The target was the restriction endonuclease type 2-like protein from Rhizobium etli.

Target sequence: MPHAPVPPQRRANARRMRKALTEAELKLWNELRAHRLMGLSFRRQMPIAGYIVDFACPSRRLIVEIDGSQHALAPNVPYDPIRTQRLQADGWTVLRFWNDDILRDIDNVCSHIIRIIGKDLP

Starting nanobody, numbered sequentially along the chain: QVQLQESGGGTVQPGGSLKLSCSAAPEIFHLVLQMGWFRQAPGQEREFVAGITLISGRTYYADSVKGRFTISRDNAMNAVYLQMNSVKAEDTAVYYCAASFSSSPSLSPDEYDYWGQGTQVTVSS

In silico complex, binder last:
Amino acid sequence: MPHAPVPPQRRANARRMRKALTEAELKLWNELRAHRLMGLSFRRQMPIAGYIVDFACPSRRLIVEIDGSQHALAPNVPYDPIRTQRLQADGWTVLRFWNDDILRDIDNVCSHIIRIIGKDLP
Amino acid sequence: QVQLQESGGGTVQPGGSLKLSCSAAPEIFHLVLQMGWFRQAPGQEREFVAGITLISGRTYYADSVKGRFTISRDNAMNAVYLQMNSVKAEDTAVYYCAASFSSSPSLSPDEYDYWGQGTQVTVSS
């Protein structure tokens, strides 16, 4: 979509948000790639049920997505409840980590994924 | 089987305090990334009150309760709490505990995967 004029402050904020999301994706991928997490195979940008998901572990039917800077009190980013419902109906467990949690606390993010994988999710 | 159970609701005078509790089934508490509270007054939409991410323990609050309410967690009890201080008449509502496989709070109830049955809080003189 071509942009309407945006104040300089809002353009700078948008660029910082995109950089943080990209950095979070790379940081998480570095933990998941090459069977580094529990010897499991994760795929990036995998098509599932008509959507392209950030990361997937097919053997455990687990999808891991990175949420941008979304707050309950912030201006709304559109939420697509149909996306999550369709992925779940196709048998997938969907986890969404806030990018800030990945950037600040990657070890706890990975520990949570390990816990999920080890518990046979509902 | 009950996944989330609220307790601690009741009647409180304006300016008073009340503590709500939400107990989660162990298999849910260890799987979710966030827990939080919504509330719904008669004739109103369900609105976000407070949330806590279970990755880092960071807390978030609606502007209307900031400085008066505190959310906290107790991992040993698989629970979160909402301490309500300096309550006002407009705090009267049914309070719902919610949990999500997303670590960020959301204004949309549709992003939450588990819900409790609700507990009534009534602020009256």

All structures and effects described here came from a computational model and remain unverified predictions.

## Mutant 1: E111A

Binder Glu111, in CDR3, rested against Tyr79 in a target loop. With E111A, predicted binding was preserved, and the starting sequence remained the working design. Alanine still touched Tyr79, while binder Tyr60 and Leu107 gained contact with target Leu73. The carboxylate therefore seemed dispensable.

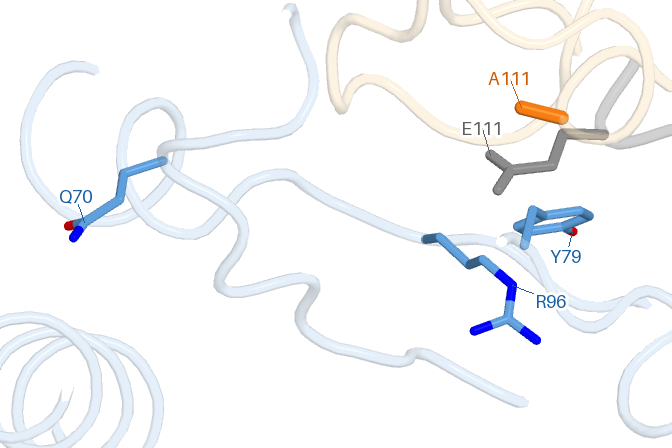
E111A near target Gln70, Tyr79 and Arg96, with the old side chain gray, the new one orange and target residues blue. These views use one predicted model apiece and draw its polar contacts as dashes; the text counts only contacts that most of the models share.

## Mutant 2: P105I

Pro105, in binder CDR3, lay against target Ala72 and shared a backbone hydrogen bond with it. P105I was predicted to be affinity-reducing and was dropped. The mutant could not be placed reliably on the target, so its contacts were unknown. Proline restricts backbone rotation and may have helped shape the loop.

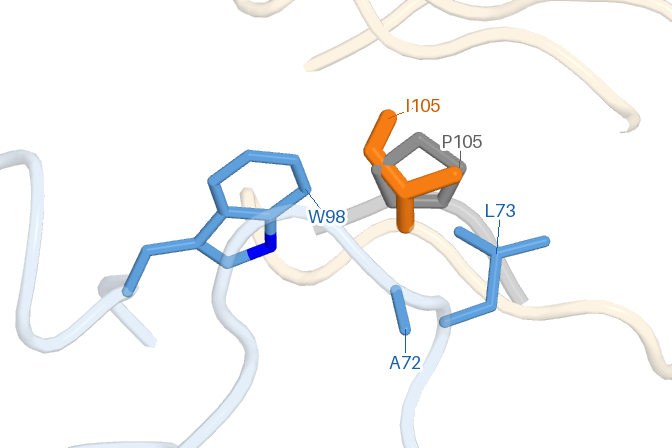
P105I near target Ala72, Leu73 and Trp98.

## Mutant 3: I55N and E111Y

Binder Ile55, in CDR2, nestled among target Phe97, Asp101, Asp105, Asn108 and His112, while binder Glu111 touched target Tyr79. With I55N and E111Y together, modelled binding was essentially unaffected, and neither was kept. Asn55 hydrogen-bonded to target His112 and Arg115, and Tyr111 stayed against Tyr79. The new bonds may have offset the lost packing, although opposing effects of the two mutations could not be excluded.

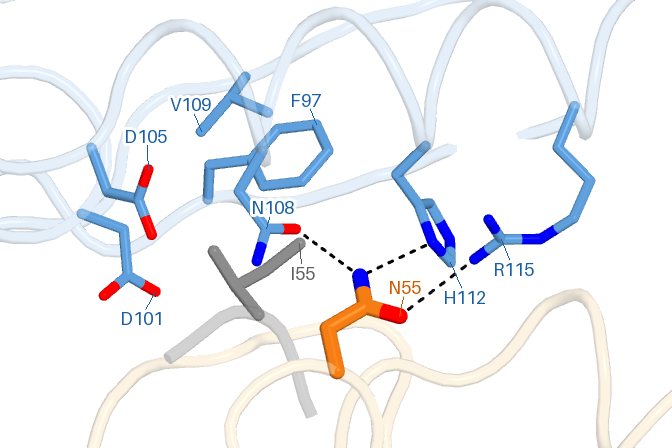
I55N near target Phe97, Asp101, Asp105, Asn108, His112 and Arg115.

## Mutant 4: S102E

Ser102, in binder CDR3, hydrogen-bonded to target Asp67 and lay against Arg96, both in strands. Swapped into the working design, S102E severely impaired predicted binding and was discarded. No dependable binding arrangement emerged. Glutamate probably suited the site poorly because it replaced a small hydrogen-bond donor with a longer, negative side chain beside an aspartate.

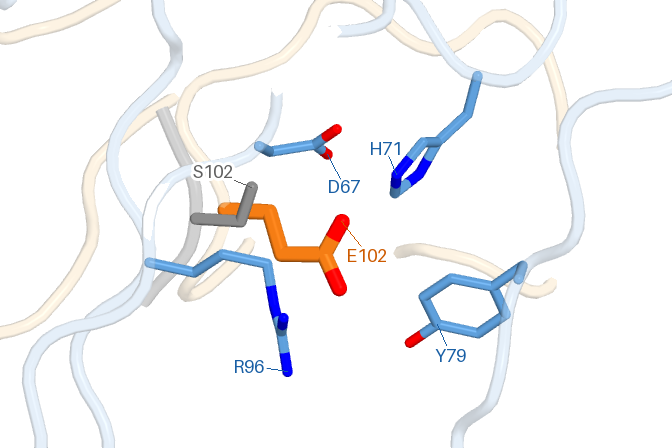
S102E near target Asp67, His71, Tyr79 and Arg96.

## Mutant 5: L31F and Y60I

Binder Leu31, in CDR1, touched Ile116 on a target helix, whereas Tyr60, in CDR2, had no persistent target contact. For L31F with Y60I, the prediction was reduced binding, and the pair was set aside. The model left the binder's placement uncertain. Phenylalanine may have been too bulky beside the helix, but the loss could not be assigned to either mutation.

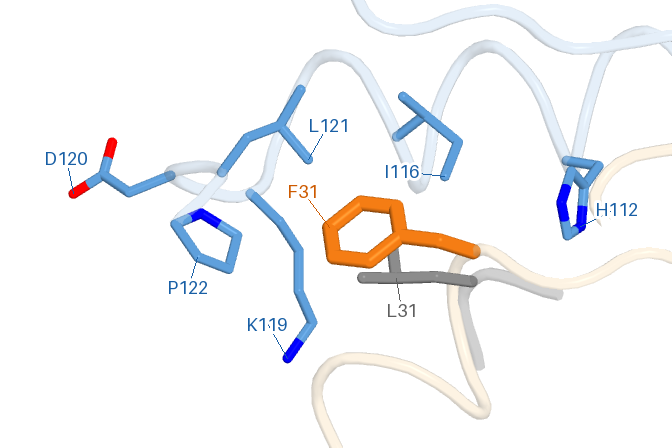
L31F near target His112, Ile116 and Lys119.

## Mutant 6: S100G and D110N

In binder CDR3, Ser100 grazed target Arg96 and Asp110 grazed target Tyr79. With S100G and D110N, predicted binding was enhanced, and this mutant became the working design. Gly100 made no lasting target contact, while Asn110 met target Pro81. Glycine may have let the loop settle into a better conformation, or the new contact may have helped; this comparison did not separate them.

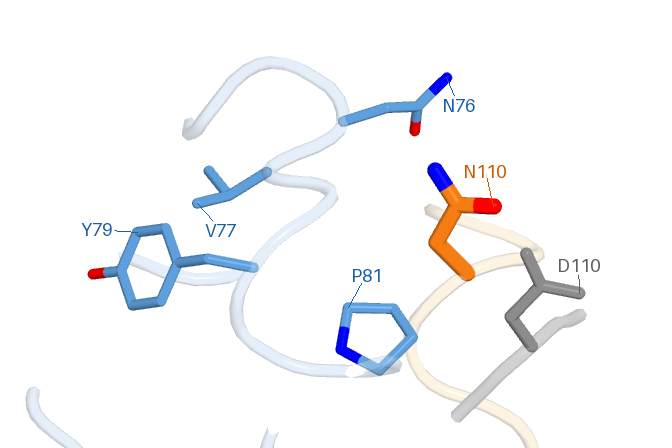
D110N near target Asn76, Val77, Tyr79 and Pro81.

## Mutant 7: F101L

In the working design, binder Phe101, in CDR3, leaned on target Leu95 and formed a backbone hydrogen bond with Arg96 of the same strand. F101L was computed to be affinity-enhancing and was carried forward. Leucine retained both interactions, so the contacts alone did not explain the gain. A smaller, aliphatic side chain may have fitted more comfortably beside the strand.

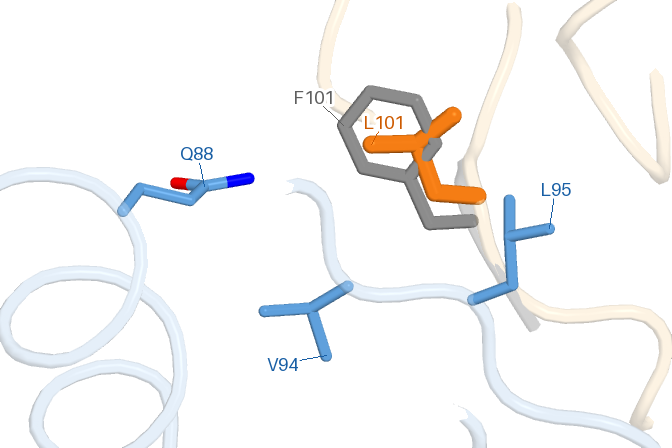
F101L near target Gln88, Val94 and Leu95.

## Mutant 8: L54S

Binder Leu54, in CDR2, had no regular contact with the target. With L54S, modelled binding improved, and the mutation joined the working design. Serine also stayed clear of the target, but binder His30 gained a backbone-mediated hydrogen bond to target His112. The effect was presumably indirect, perhaps a small adjustment between CDR2 and CDR1.

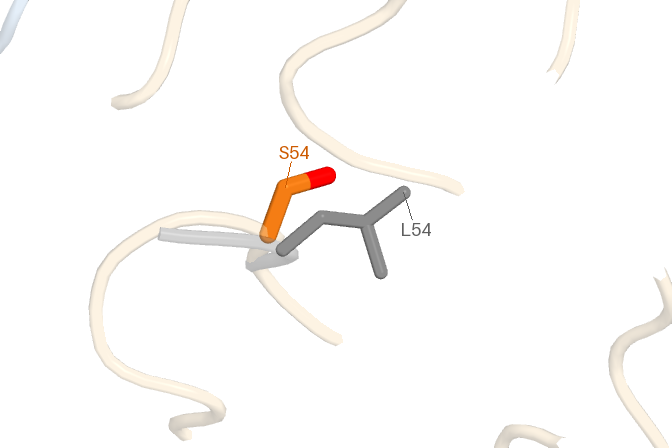
L54S, with no target residue close enough to be drawn.

## Mutant 9: L31I

Binder Leu31 now combined its contact with target Ile116 and a backbone-mediated hydrogen bond to His112. Introduced into the working design, L31I impaired predicted binding and was rejected. Isoleucine kept both interactions, but binder His30 lost its bond to target His112, binder Leu33 left target Leu95, and binder Ile55 left target Phe97. Branching closer to the backbone may have disturbed how the neighboring residues sat.

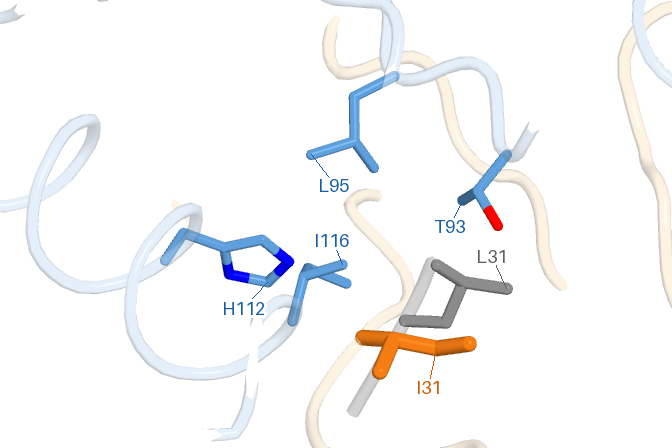
L31I near target Thr93, Leu95, His112 and Ile116.

## Mutant 10: N110D

Binder Asn110 by now only brushed target Tyr79. For N110D, which restored the starting residue, the prediction was little change in binding, and asparagine stayed. Aspartate formed no consistent target contact. This suggested that S100G had supplied the gain in mutant 6, although the surrounding sequence had since changed.

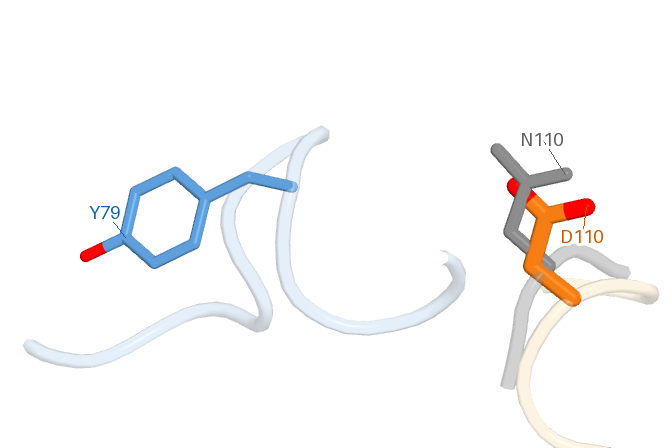
N110D near target Tyr79.

## Mutant 11: P105Y

In the working design, binder Pro105 sat against target Trp98. With P105Y, predicted binding was greatly diminished, and proline was retained. The model found no convincing placement for the mutant. As with isoleucine, losing proline's backbone constraint was a plausible cause, and the large aromatic ring may have added crowding.

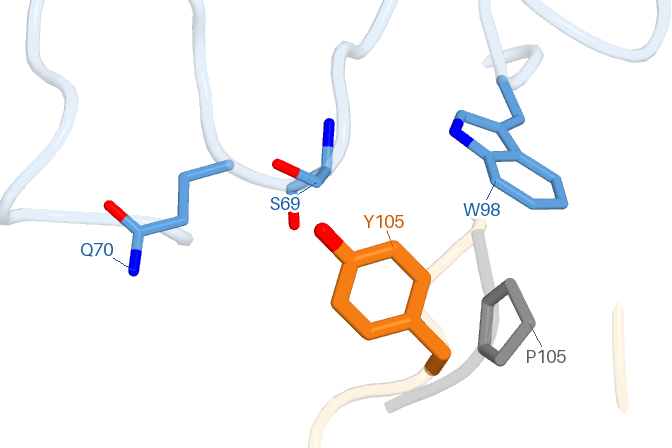
P105Y laid onto the earlier design's pose, near target Ser69, Gln70 and Trp98.

## Mutant 12: H30T

Binder His30, in CDR1, made a backbone-mediated hydrogen bond to target His112. H30T was predicted to be affinity-neutral and was not adopted. Threonine kept the bond and added contact with target Arg115 and Lys119, while binder Asn110 settled against target Tyr79. The bond evidently did not need the binder's imidazole ring, and the added contacts brought no clear benefit.

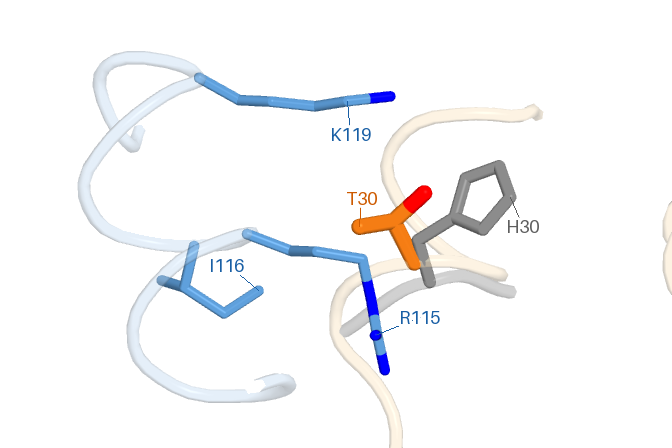
H30T near target Arg115, Ile116 and Lys119.

## Mutant 13: S102E

Binder Ser102 still hydrogen-bonded to target Asp67 and touched Arg96. When S102E was tested in this later background, modelled binding suffered, and serine stayed. Glu102 formed a salt bridge with Arg96 and touched target Tyr79, but its negative charge lay close to Asp67. Binder Arg58 also lost contact with target Trp98. Repulsion and the missing hydrogen bond probably outweighed the salt bridge, consistent with mutant 4.

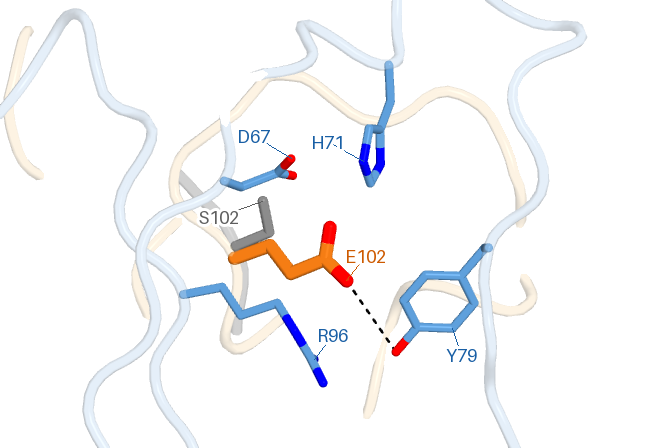
S102E near target Asp67, His71, Tyr79 and Arg96.

## Mutant 14: D113S

Asp113, in binder CDR3, hydrogen-bonded to target Tyr79. Placed in the working design, D113S did not appreciably alter predicted binding and was not taken forward. Serine held no stable contact with the target. The lost bond apparently contributed little, perhaps because water could satisfy the same groups.

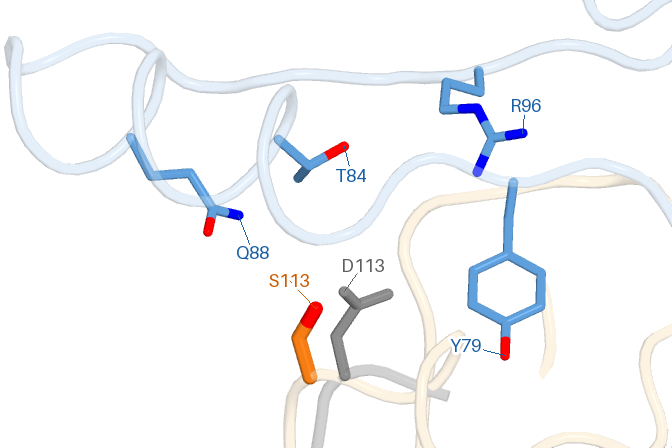
D113S near target Tyr79, Thr84, Gln88 and Arg96.

## Mutant 15: L101Y

Binder Leu101 shared a backbone hydrogen bond with target Arg96. For L101Y, the prediction was weaker binding, and leucine was kept. Tyrosine preserved the bond and touched target Leu95, but binder His30 lost its bond to target His112, binder Leu33 left Leu95, and binder Ile55 left target Val109. Together with F101L, this suggested that an aromatic ring here hindered the fit of nearby residues.

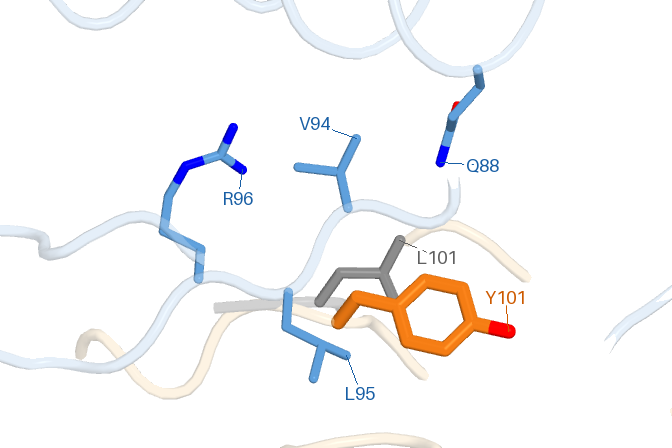
L101Y near target Gln88, Val94, Leu95 and Arg96.

## Mutant 16: L31I and P105Y

Binder Leu31 engaged target His112 and Ile116, and binder Pro105 touched target Trp98. With L31I and P105Y combined, predicted binding fell sharply, and both were discarded. The binder shifted on the target: Ile31 touched Ile116 and Lys119 but no longer bonded to His112, and Tyr105 only skimmed target His71. Binder His30, Ile55 and Ser103 lost interactions with target His112, Asp105 and Asp101, respectively. Each mutation had been unfavorable alone, and the larger effect of P105Y suggested that it dominated.

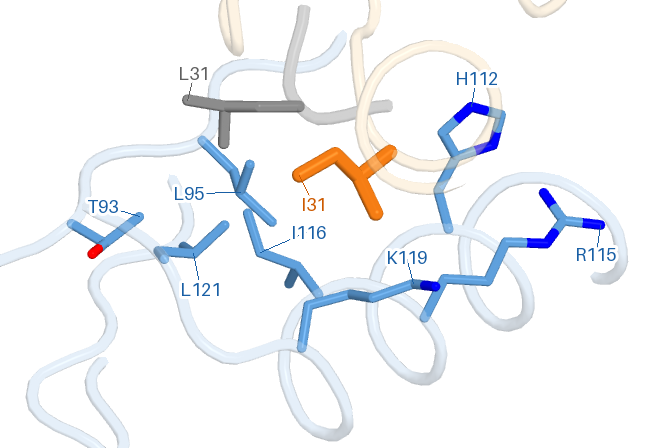
L31I near target Leu95, His112, Arg115, Ile116 and Lys119.

## Mutant 17: H30Y and L101D

Binder His30 and Leu101 made backbone-mediated hydrogen bonds to target His112 and Arg96, respectively. H30Y with L101D was computed to be strongly affinity-reducing, and the working design was unchanged. Tyr30 touched target Arg115 but lost the His112 bond, while the new aspartate kept the Arg96 bond. Binder Ser104 gained a hydrogen bond to target Asp67, and binder Leu33 left target Leu95. A charge beside hydrophobic Leu95 may have been costly, but neither mutation was tested alone.

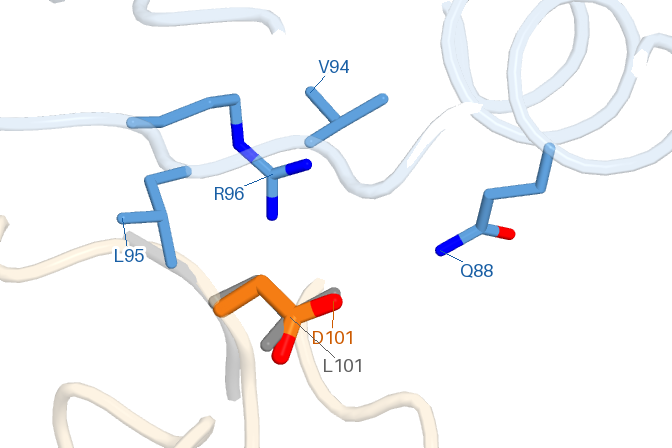
L101D near target Gln88, Val94, Leu95 and Arg96.

## Final design and target preferences

The best design was mutant 8, carrying L54S, S100G, F101L and D110N. Its predicted binding far exceeded that of the starting nanobody, with moderate confidence in the modelled interface.

Final sequence: QVQLQESGGGTVQPGGSLKLSCSAAPEIFHLVLQMGWFRQAPGQEREFVAGITSISGRTYYADSVKGRFTISRDNAMNAVYLQMNSVKAEDTAVYYCAAGLSSSPSLSPNEYDYWGQGTQVTVSS

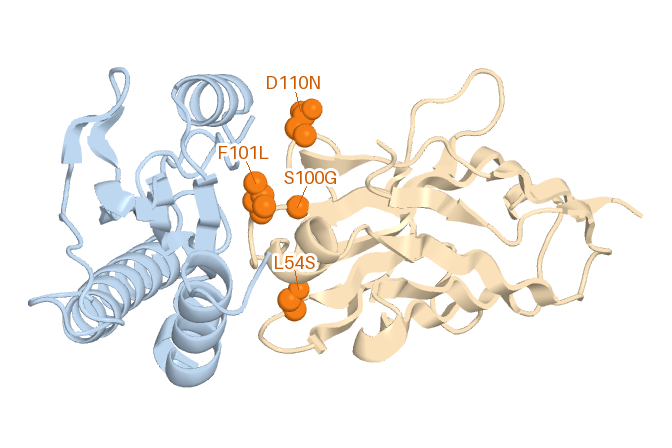
The final complex, with the target pale blue, the binder pale orange and side chains that differ from the start as orange spheres.

The predictions favored a CDR3 paired with the target strand from Leu95 to Trp98, with the backbones of binder residues 101 and 103 bonded to Arg96. Leucine was preferred to aromatic residues at binder position 101, serine to glutamate at 102, facing target Asp67, and proline to isoleucine or tyrosine at 105. Serine at 54 and probably glycine at 100 helped without steady target contact.

Beside the target's His112 helix, the model favored leucine at binder position 31, with Leu33 and Ile55 packed against target Phe97 and His112. Binder Ser103 also bonded to target Asp101, and binder Arg58 formed a salt bridge with target Asp100, but these residues and Leu33 were never varied. Binder position 30 tolerated threonine, and positions 110, 111 and 113, near target Tyr79, tolerated the single substitutions tried.

The changes to avoid, according to the predictions, were a negative charge facing target Asp67, replacement of binder Pro105 with a larger residue, and substitutions at binder positions 31 or 101 that loosened neighboring contacts even while preserving their own.